Designing a minibinder for a Paenibacillus helix-turn-helix protein

The surface this binder covers is mostly helical, with nonpolar side chains lying among histidines, amides and acidic residues. It belongs to the target, a helix-turn-helix domain-containing protein from Paenibacillus. The 63-residue minibinder meets it mainly with its first two helices and the loop between them.

Target sequence: MEREQKFGRAFAILNVMASRVFEKGKPLPAWTSLSRLGQKPMDTLVRAHNDVMQYAHKFGAHELMLMDMLDEIVGEMEESEYNNDPLAARYLHPFHAQQHALDGIMSVEEAAELWGLAPGTVKNYCLSGKVLARKIGRDWAIEKNQPNPRQK

Starting binder: SRARRLLRQARRFLRLPGVNEETREQIEQAVEVIEERFGAERFSEEERELVRAIREEIRRLSQ

Predicted structure:
Amino acid sequence: MEREQKFGRAFAILNVMASRVFEKGKPLPAWTSLSRLGQKPMDTLVRAHNDVMQYAHKFGAHELMLMDMLDEIVGEMEESEYNNDPLAARYLHPFHAQQHALDGIMSVEEAAELWGLAPGTVKNYCLSGKVLARKIGRDWAIEKNQPNPRQK
Amino acid sequence: SRARRLLRQARRFLRLPGVNEETREQIEQAVEVIEERFGAERFSEEERELVRAIREEIRRLSQ
């Protein structure tokens, strides 16, 4: 995975986290304005991560899934990629693609609520392949665009 | 565990190049938030060791 793809995807995840956990009515951190994400990407990544982590008291299953996705990306970065060399503009494509993809997934708890099932039942369906899902660490990213697995 | 993964991630970010004193303070605050959110009294040995290691590394880097 290219450096621009890794940063683009990481920033998309953090942007979605910001929209979910930051307090309304408080000034937003400067990095939430997309105009400067590519200029000092290492500094921006660290700042954005720390700002989001201040709201860990608000993390539910969906937020934890997003943080696990971020951890996978950051864990795949090579040491040589952790620098402030500006990103080429092509990072915007994986940024927008990732943000769009995140709109299409839900957590086990969200699926359980949506489908009227116990969370354990949904998890078993993920394990068996009865529902479209991808395991991310210990979490399941479940595709929203699929029918209720119990619907007749 | 969820707390373990967040603590490990915080430690990863503590070690990144360019981290300054303000950032180290924010990471310490994040650890405190994680402890409150997930209940530090229920932490496994591994989670307690992660917290200790993060705080020790912050102290060392601040000298």

Every structure and outcome here is computed, and none has been measured in an experiment. Each step makes one substitution in the parent sequence, the best binder up to that point.

1. Problem: What does V33L do in the binder's second helix? Solution: The variant is predicted to bind much more weakly. Val33 rests against the target's Ala56 and His57, whereas the longer leucine meets Gln54 instead. The binder's Gln9 also loses its hydrogen bond to the target's His49, suggesting a wider shift in fit.

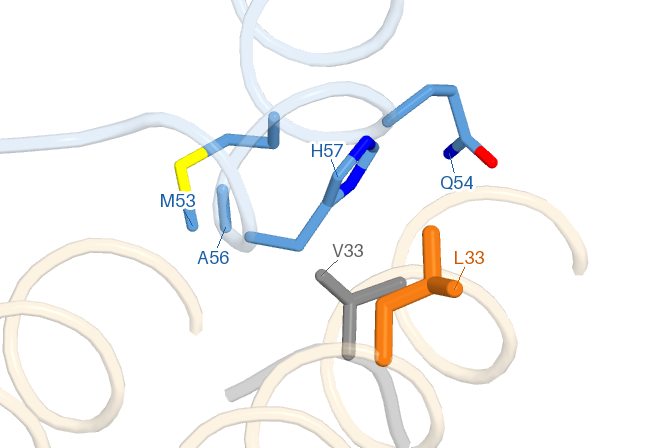
V33L near Met53, Gln54, Ala56 and His57, with the old side chain gray, the new one orange and target residues blue. Throughout, dashed lines are the polar contacts of just the one model drawn; the text goes by what most predictions agree on, which may be fewer bonds.

2. Problem: How does Q26E, in the same helix, fare? Solution: It underperforms in silico. Glutamate keeps glutamine's contacts with the target's Asn50 and Gln54 and adds a salt bridge to Arg47. However, it also sits near the target's Asp51, and that repulsion may outweigh the gain.

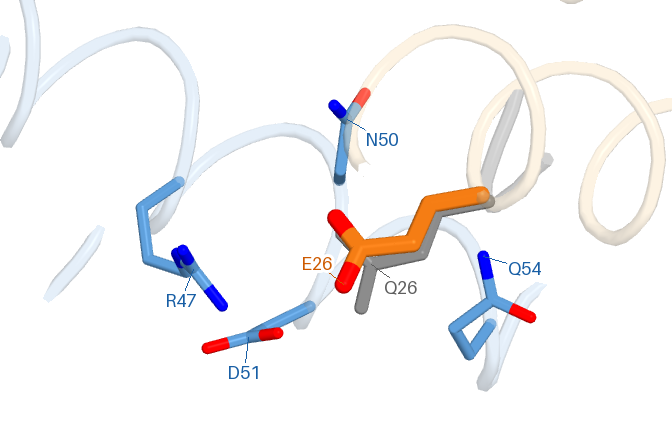
Q26E with the target's Arg47, Asn50, Asp51 and Gln54.

3. Problem: What follows from I34T, also in the second helix? Solution: The predicted effect is strongly negative. Ile34 only grazes the target's Met53 and Ala56, and threonine grazes Met53 alone. So small a difference explains little, though a polar side chain might disturb the binder's own packing.

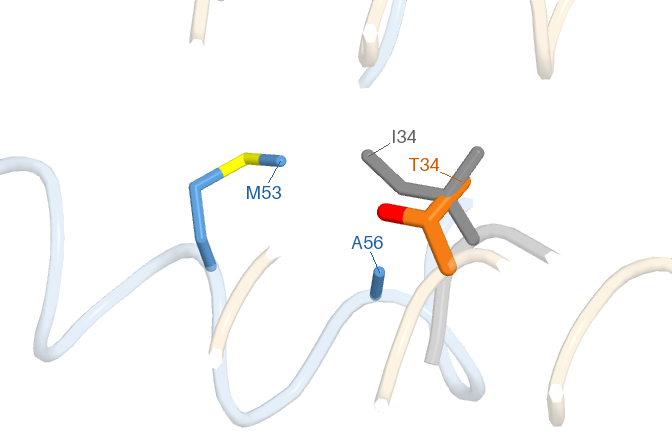
I34T beside the target's Met53 and Ala56.

4. Problem: How does the first helix respond to L6F? Solution: This variant falls far behind in silico. Leu6 nestles among the target's Met53, Phe59, Leu64 and Met67. With phenylalanine, no reliable bound arrangement emerges, so its contacts are unknown. The rigid ring may fit this nonpolar patch poorly.

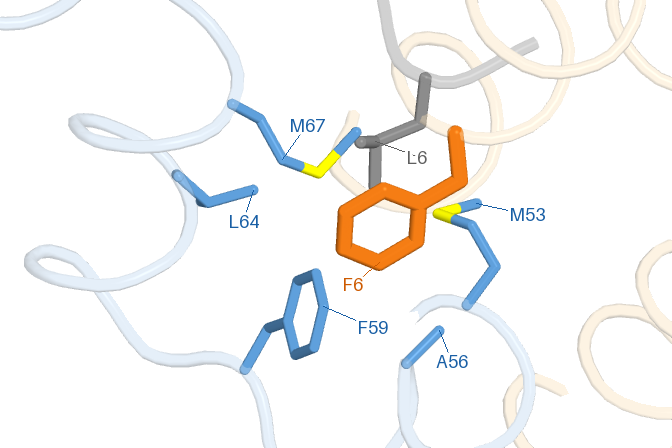
L6F among the target's Met53, Ala56, Phe59, Leu64 and Met67.

5. Problem: What does R2W do at the start of that helix? Solution: The variant is predicted to bind more tightly and becomes the parent sequence. Arg2 touches the target's Leu64 and forms a salt bridge with Asp139. Tryptophan gives up the bridge but spreads across Gly60, Ala61 and Leu64, probably burying more nonpolar surface.

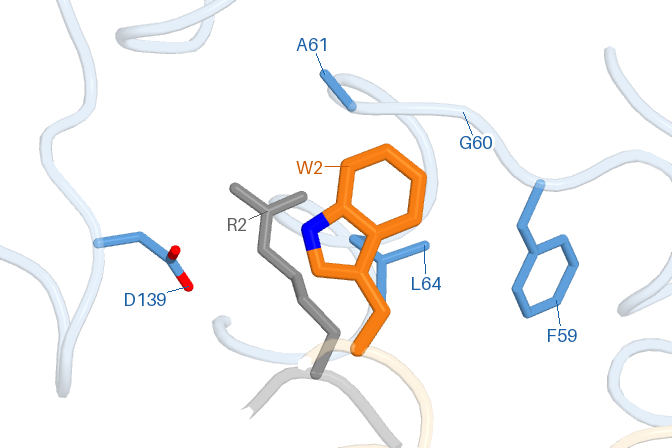
R2W with the target's Phe59, Gly60, Ala61, Leu64 and Asp139.

6. Problem: What happens with L16W in the connecting loop? Solution: Predicted binding is much weaker. Leu16 leans on the target's Tyr82, while tryptophan turns toward Leu45, Val46, His49, Leu70 and Val74. The binder's Phe13 already occupies much of that patch and now loses Val74, so the rings may compete. Its Gln9 loses contacts too.

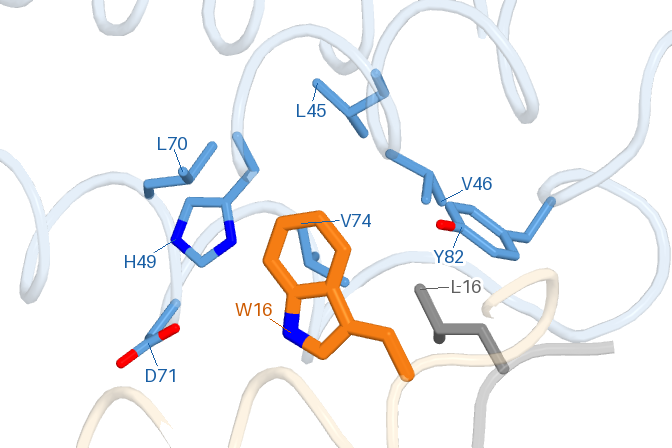
L16W with the target's Leu45, Val46, His49, Leu70, Asp71, Val74 and Tyr82.

7. Problem: What is the effect of F13T in the first helix? Solution: It underperforms badly in silico. Phe13 spans the target's Leu45, Val46, His49 and Val74. The threonine variant has no dependable placement on the target, but a short polar side chain would presumably leave this largely hydrophobic patch uncovered.

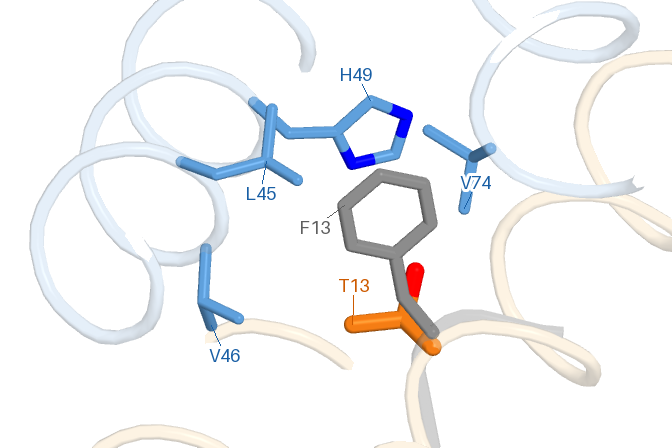
F13T laid onto the parent sequence's pose, with the target's Leu45, Val46, His49 and Val74.

8. Problem: And F13I, at the same position? Solution: The predicted effect is again strongly negative. Isoleucine retains the target's Val46 and His49 but misses Leu45 and Val74, and the binder's Gln9 loses its hydrogen bond to His49. Together, the two variants suggest that this site needs the ring's reach as well as its hydrophobicity.

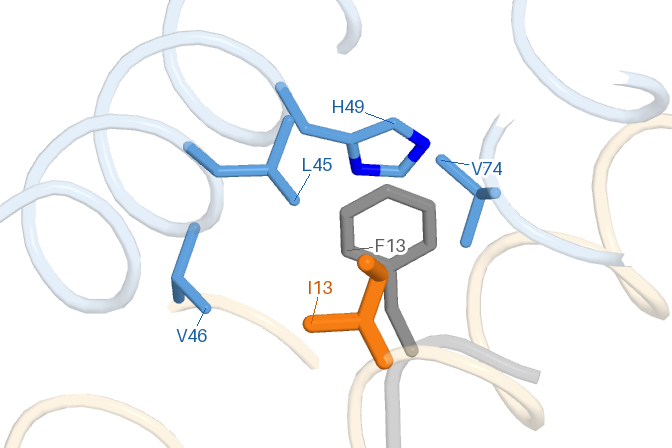
F13I facing the target's Leu45, Val46, His49 and Val74.

9. Problem: What does V33L do with Trp2 present? Solution: This time it outperforms the parent sequence in silico and is carried forward. Val33 here touches the target's Gln54 and Ala56, while leucine touches Gln54 and His57, which it missed in step 1. The binder's Arg12 also gains the target's Gly75, although a few other contacts lapse. Only R2W distinguishes the two backgrounds, so it may seat the binder in a way that suits leucine.

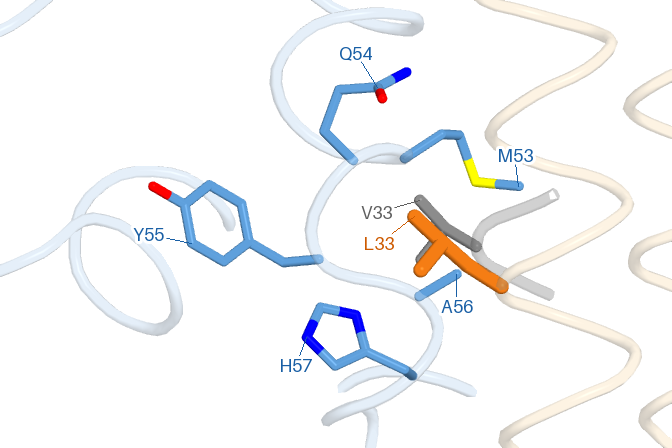
V33L with the target's Met53, Gln54, Tyr55, Ala56 and His57.

10. Problem: How does Q26L compare in the second helix? Solution: It is predicted to bind far more weakly. In this parent sequence, Gln26 hydrogen-bonds to the target's Asn50 and makes a backbone hydrogen bond with Gln54. Leucine still touches Asn50, but both bonds disappear. Alongside Q26E, this points to a preference for a polar, uncharged side chain.

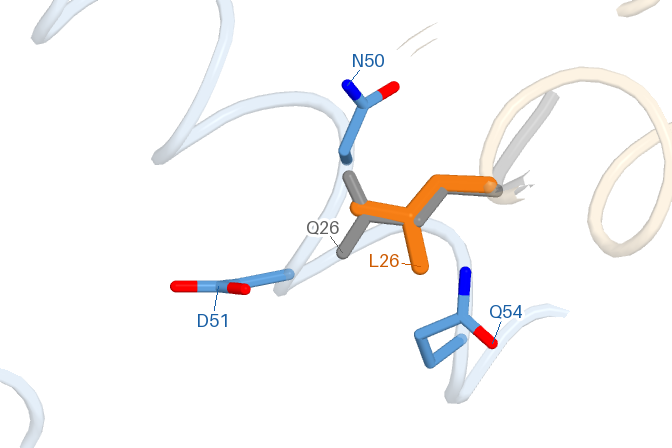
Q26L beside the target's Asn50, Asp51 and Gln54.

11. Problem: What comes of W2V in the first helix? Solution: The predicted effect is large and negative. Trp2 now lies against the target's Leu64, Asp68 and Glu109, hydrogen-bonding to the last. Valine reaches only Leu64, and the binder's Gln9 loses both its hydrogen bonds. Since tryptophan also beats arginine, a broad ring seems to matter here.

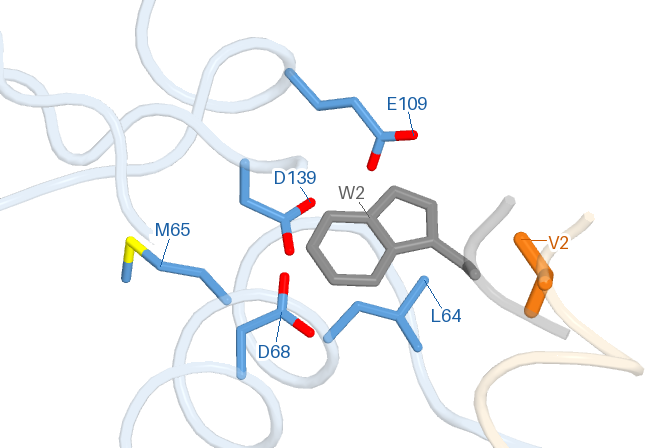
W2V with the target's Leu64, Met65, Asp68, Glu109 and Asp139.

12. Problem: How does the second helix respond to A30N? Solution: The variant underperforms by a wide margin in silico. Asparagine keeps alanine's contact with the target's Met53 and adds a hydrogen bond to Asn50. Yet the binder's Gln26 loses its backbone bond with the target's Gln54, and Leu33 leaves the target's His57. The added bulk may push the helices apart.

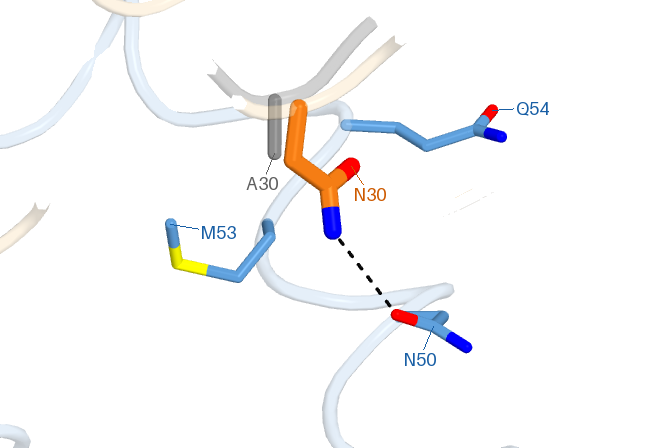
A30N near the target's Asn50, Met53 and Gln54.

13. Problem: What does Q9R do midway along the first helix? Solution: The computed outcome is strongly negative. Gln9 hydrogen-bonds to the target's His49 and the backbone of Met67, while resting against Asp71. The arginine variant cannot be placed with confidence. Its longer, charged side chain may be unable to replace an amide that both donates and accepts hydrogen bonds.

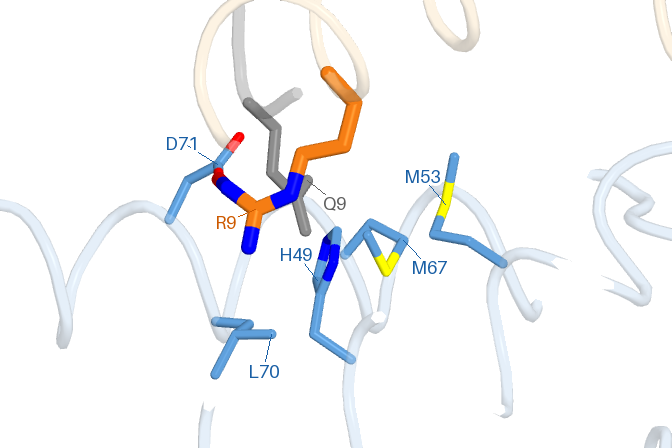
Q9R among the target's His49, Met53, Met67, Leu70 and Asp71.

14. Problem: What about T23W, early in the second helix? Solution: It is expected to bind much more weakly. Thr23 just brushes the target's Val46 and Asn50, whereas tryptophan presses against Asp43 and Val46. The binder's Gln9, Arg12 and Leu33 each lose a contact, suggesting that the ring tilts the binder out of position.

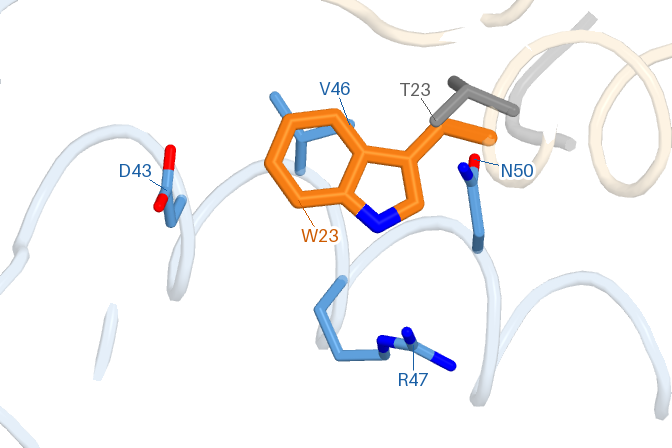
T23W with the target's Asp43, Val46, Arg47 and Asn50.

15. Problem: How does F38V fare late in that helix? Solution: It trails the parent sequence by far in silico. Phe38 reaches the target's Leu64, but valine makes no lasting contact with the target. Gains elsewhere, including a salt bridge from the binder's Glu22 to the target's Arg47, apparently cannot compensate.

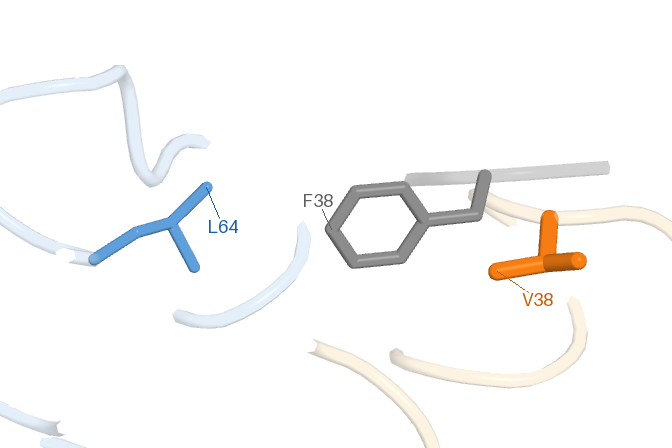
F38V beside the target's Leu64.

16. Problem: What does R5E do in the first helix? Solution: Predicted binding weakens sharply. Arg5 forms salt bridges with the target's Asp68 and Asp139, despite lying near its Arg138. Glutamate loses both and sits close to Asp68 and Asp71, probably turning attraction into repulsion.

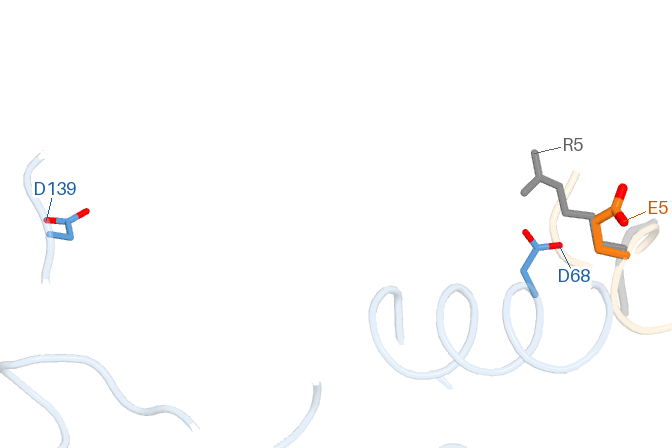
R5E with the target's Asp68 and Asp139.

The best design carries R2W and V33L. It far outperforms the starting binder in silico, and its interface is modeled with confidence.

Final binder: SWARRLLRQARRFLRLPGVNEETREQIEQAVELIEERFGAERFSEEERELVRAIREEIRRLSQ

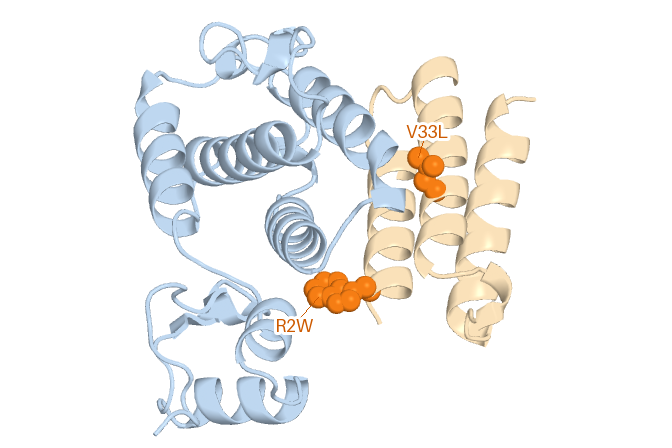
The final complex, with the target pale blue, the binder pale orange and the substituted side chains as orange spheres.

So what does this target want? The predictions favor nonpolar coverage at two sites. Around the target's Leu64, the binder offers a broad Trp2, a smaller Leu6 and an aromatic Phe38. Over the target's Leu45, Val46, His49 and Val74, it needs a ring like Phe13, with Leu16 staying beside the target's Tyr82.

The favored polar contacts come from neutral amides, with the binder's Gln9 at the target's His49 and Gln26 at its Asn50. They also come from positive charge, with the binder's Arg5 facing the target's Asp68 and Asp139. Its Arg12 pairs with the target's Asp71, though no step varies it. Along the second helix, the models prefer a small Ala30 and a nonpolar Ile34 by the target's Met53, and they favor Leu33 only alongside Trp2.

The predictions argue against acidic side chains at binder positions 5 and 26, extra bulk at 6, 16, 23 and 30, and shrinking the rings at 2, 13 and 38. They also caution against judging a substitution by its new contacts alone, since these can come at the expense of existing ones.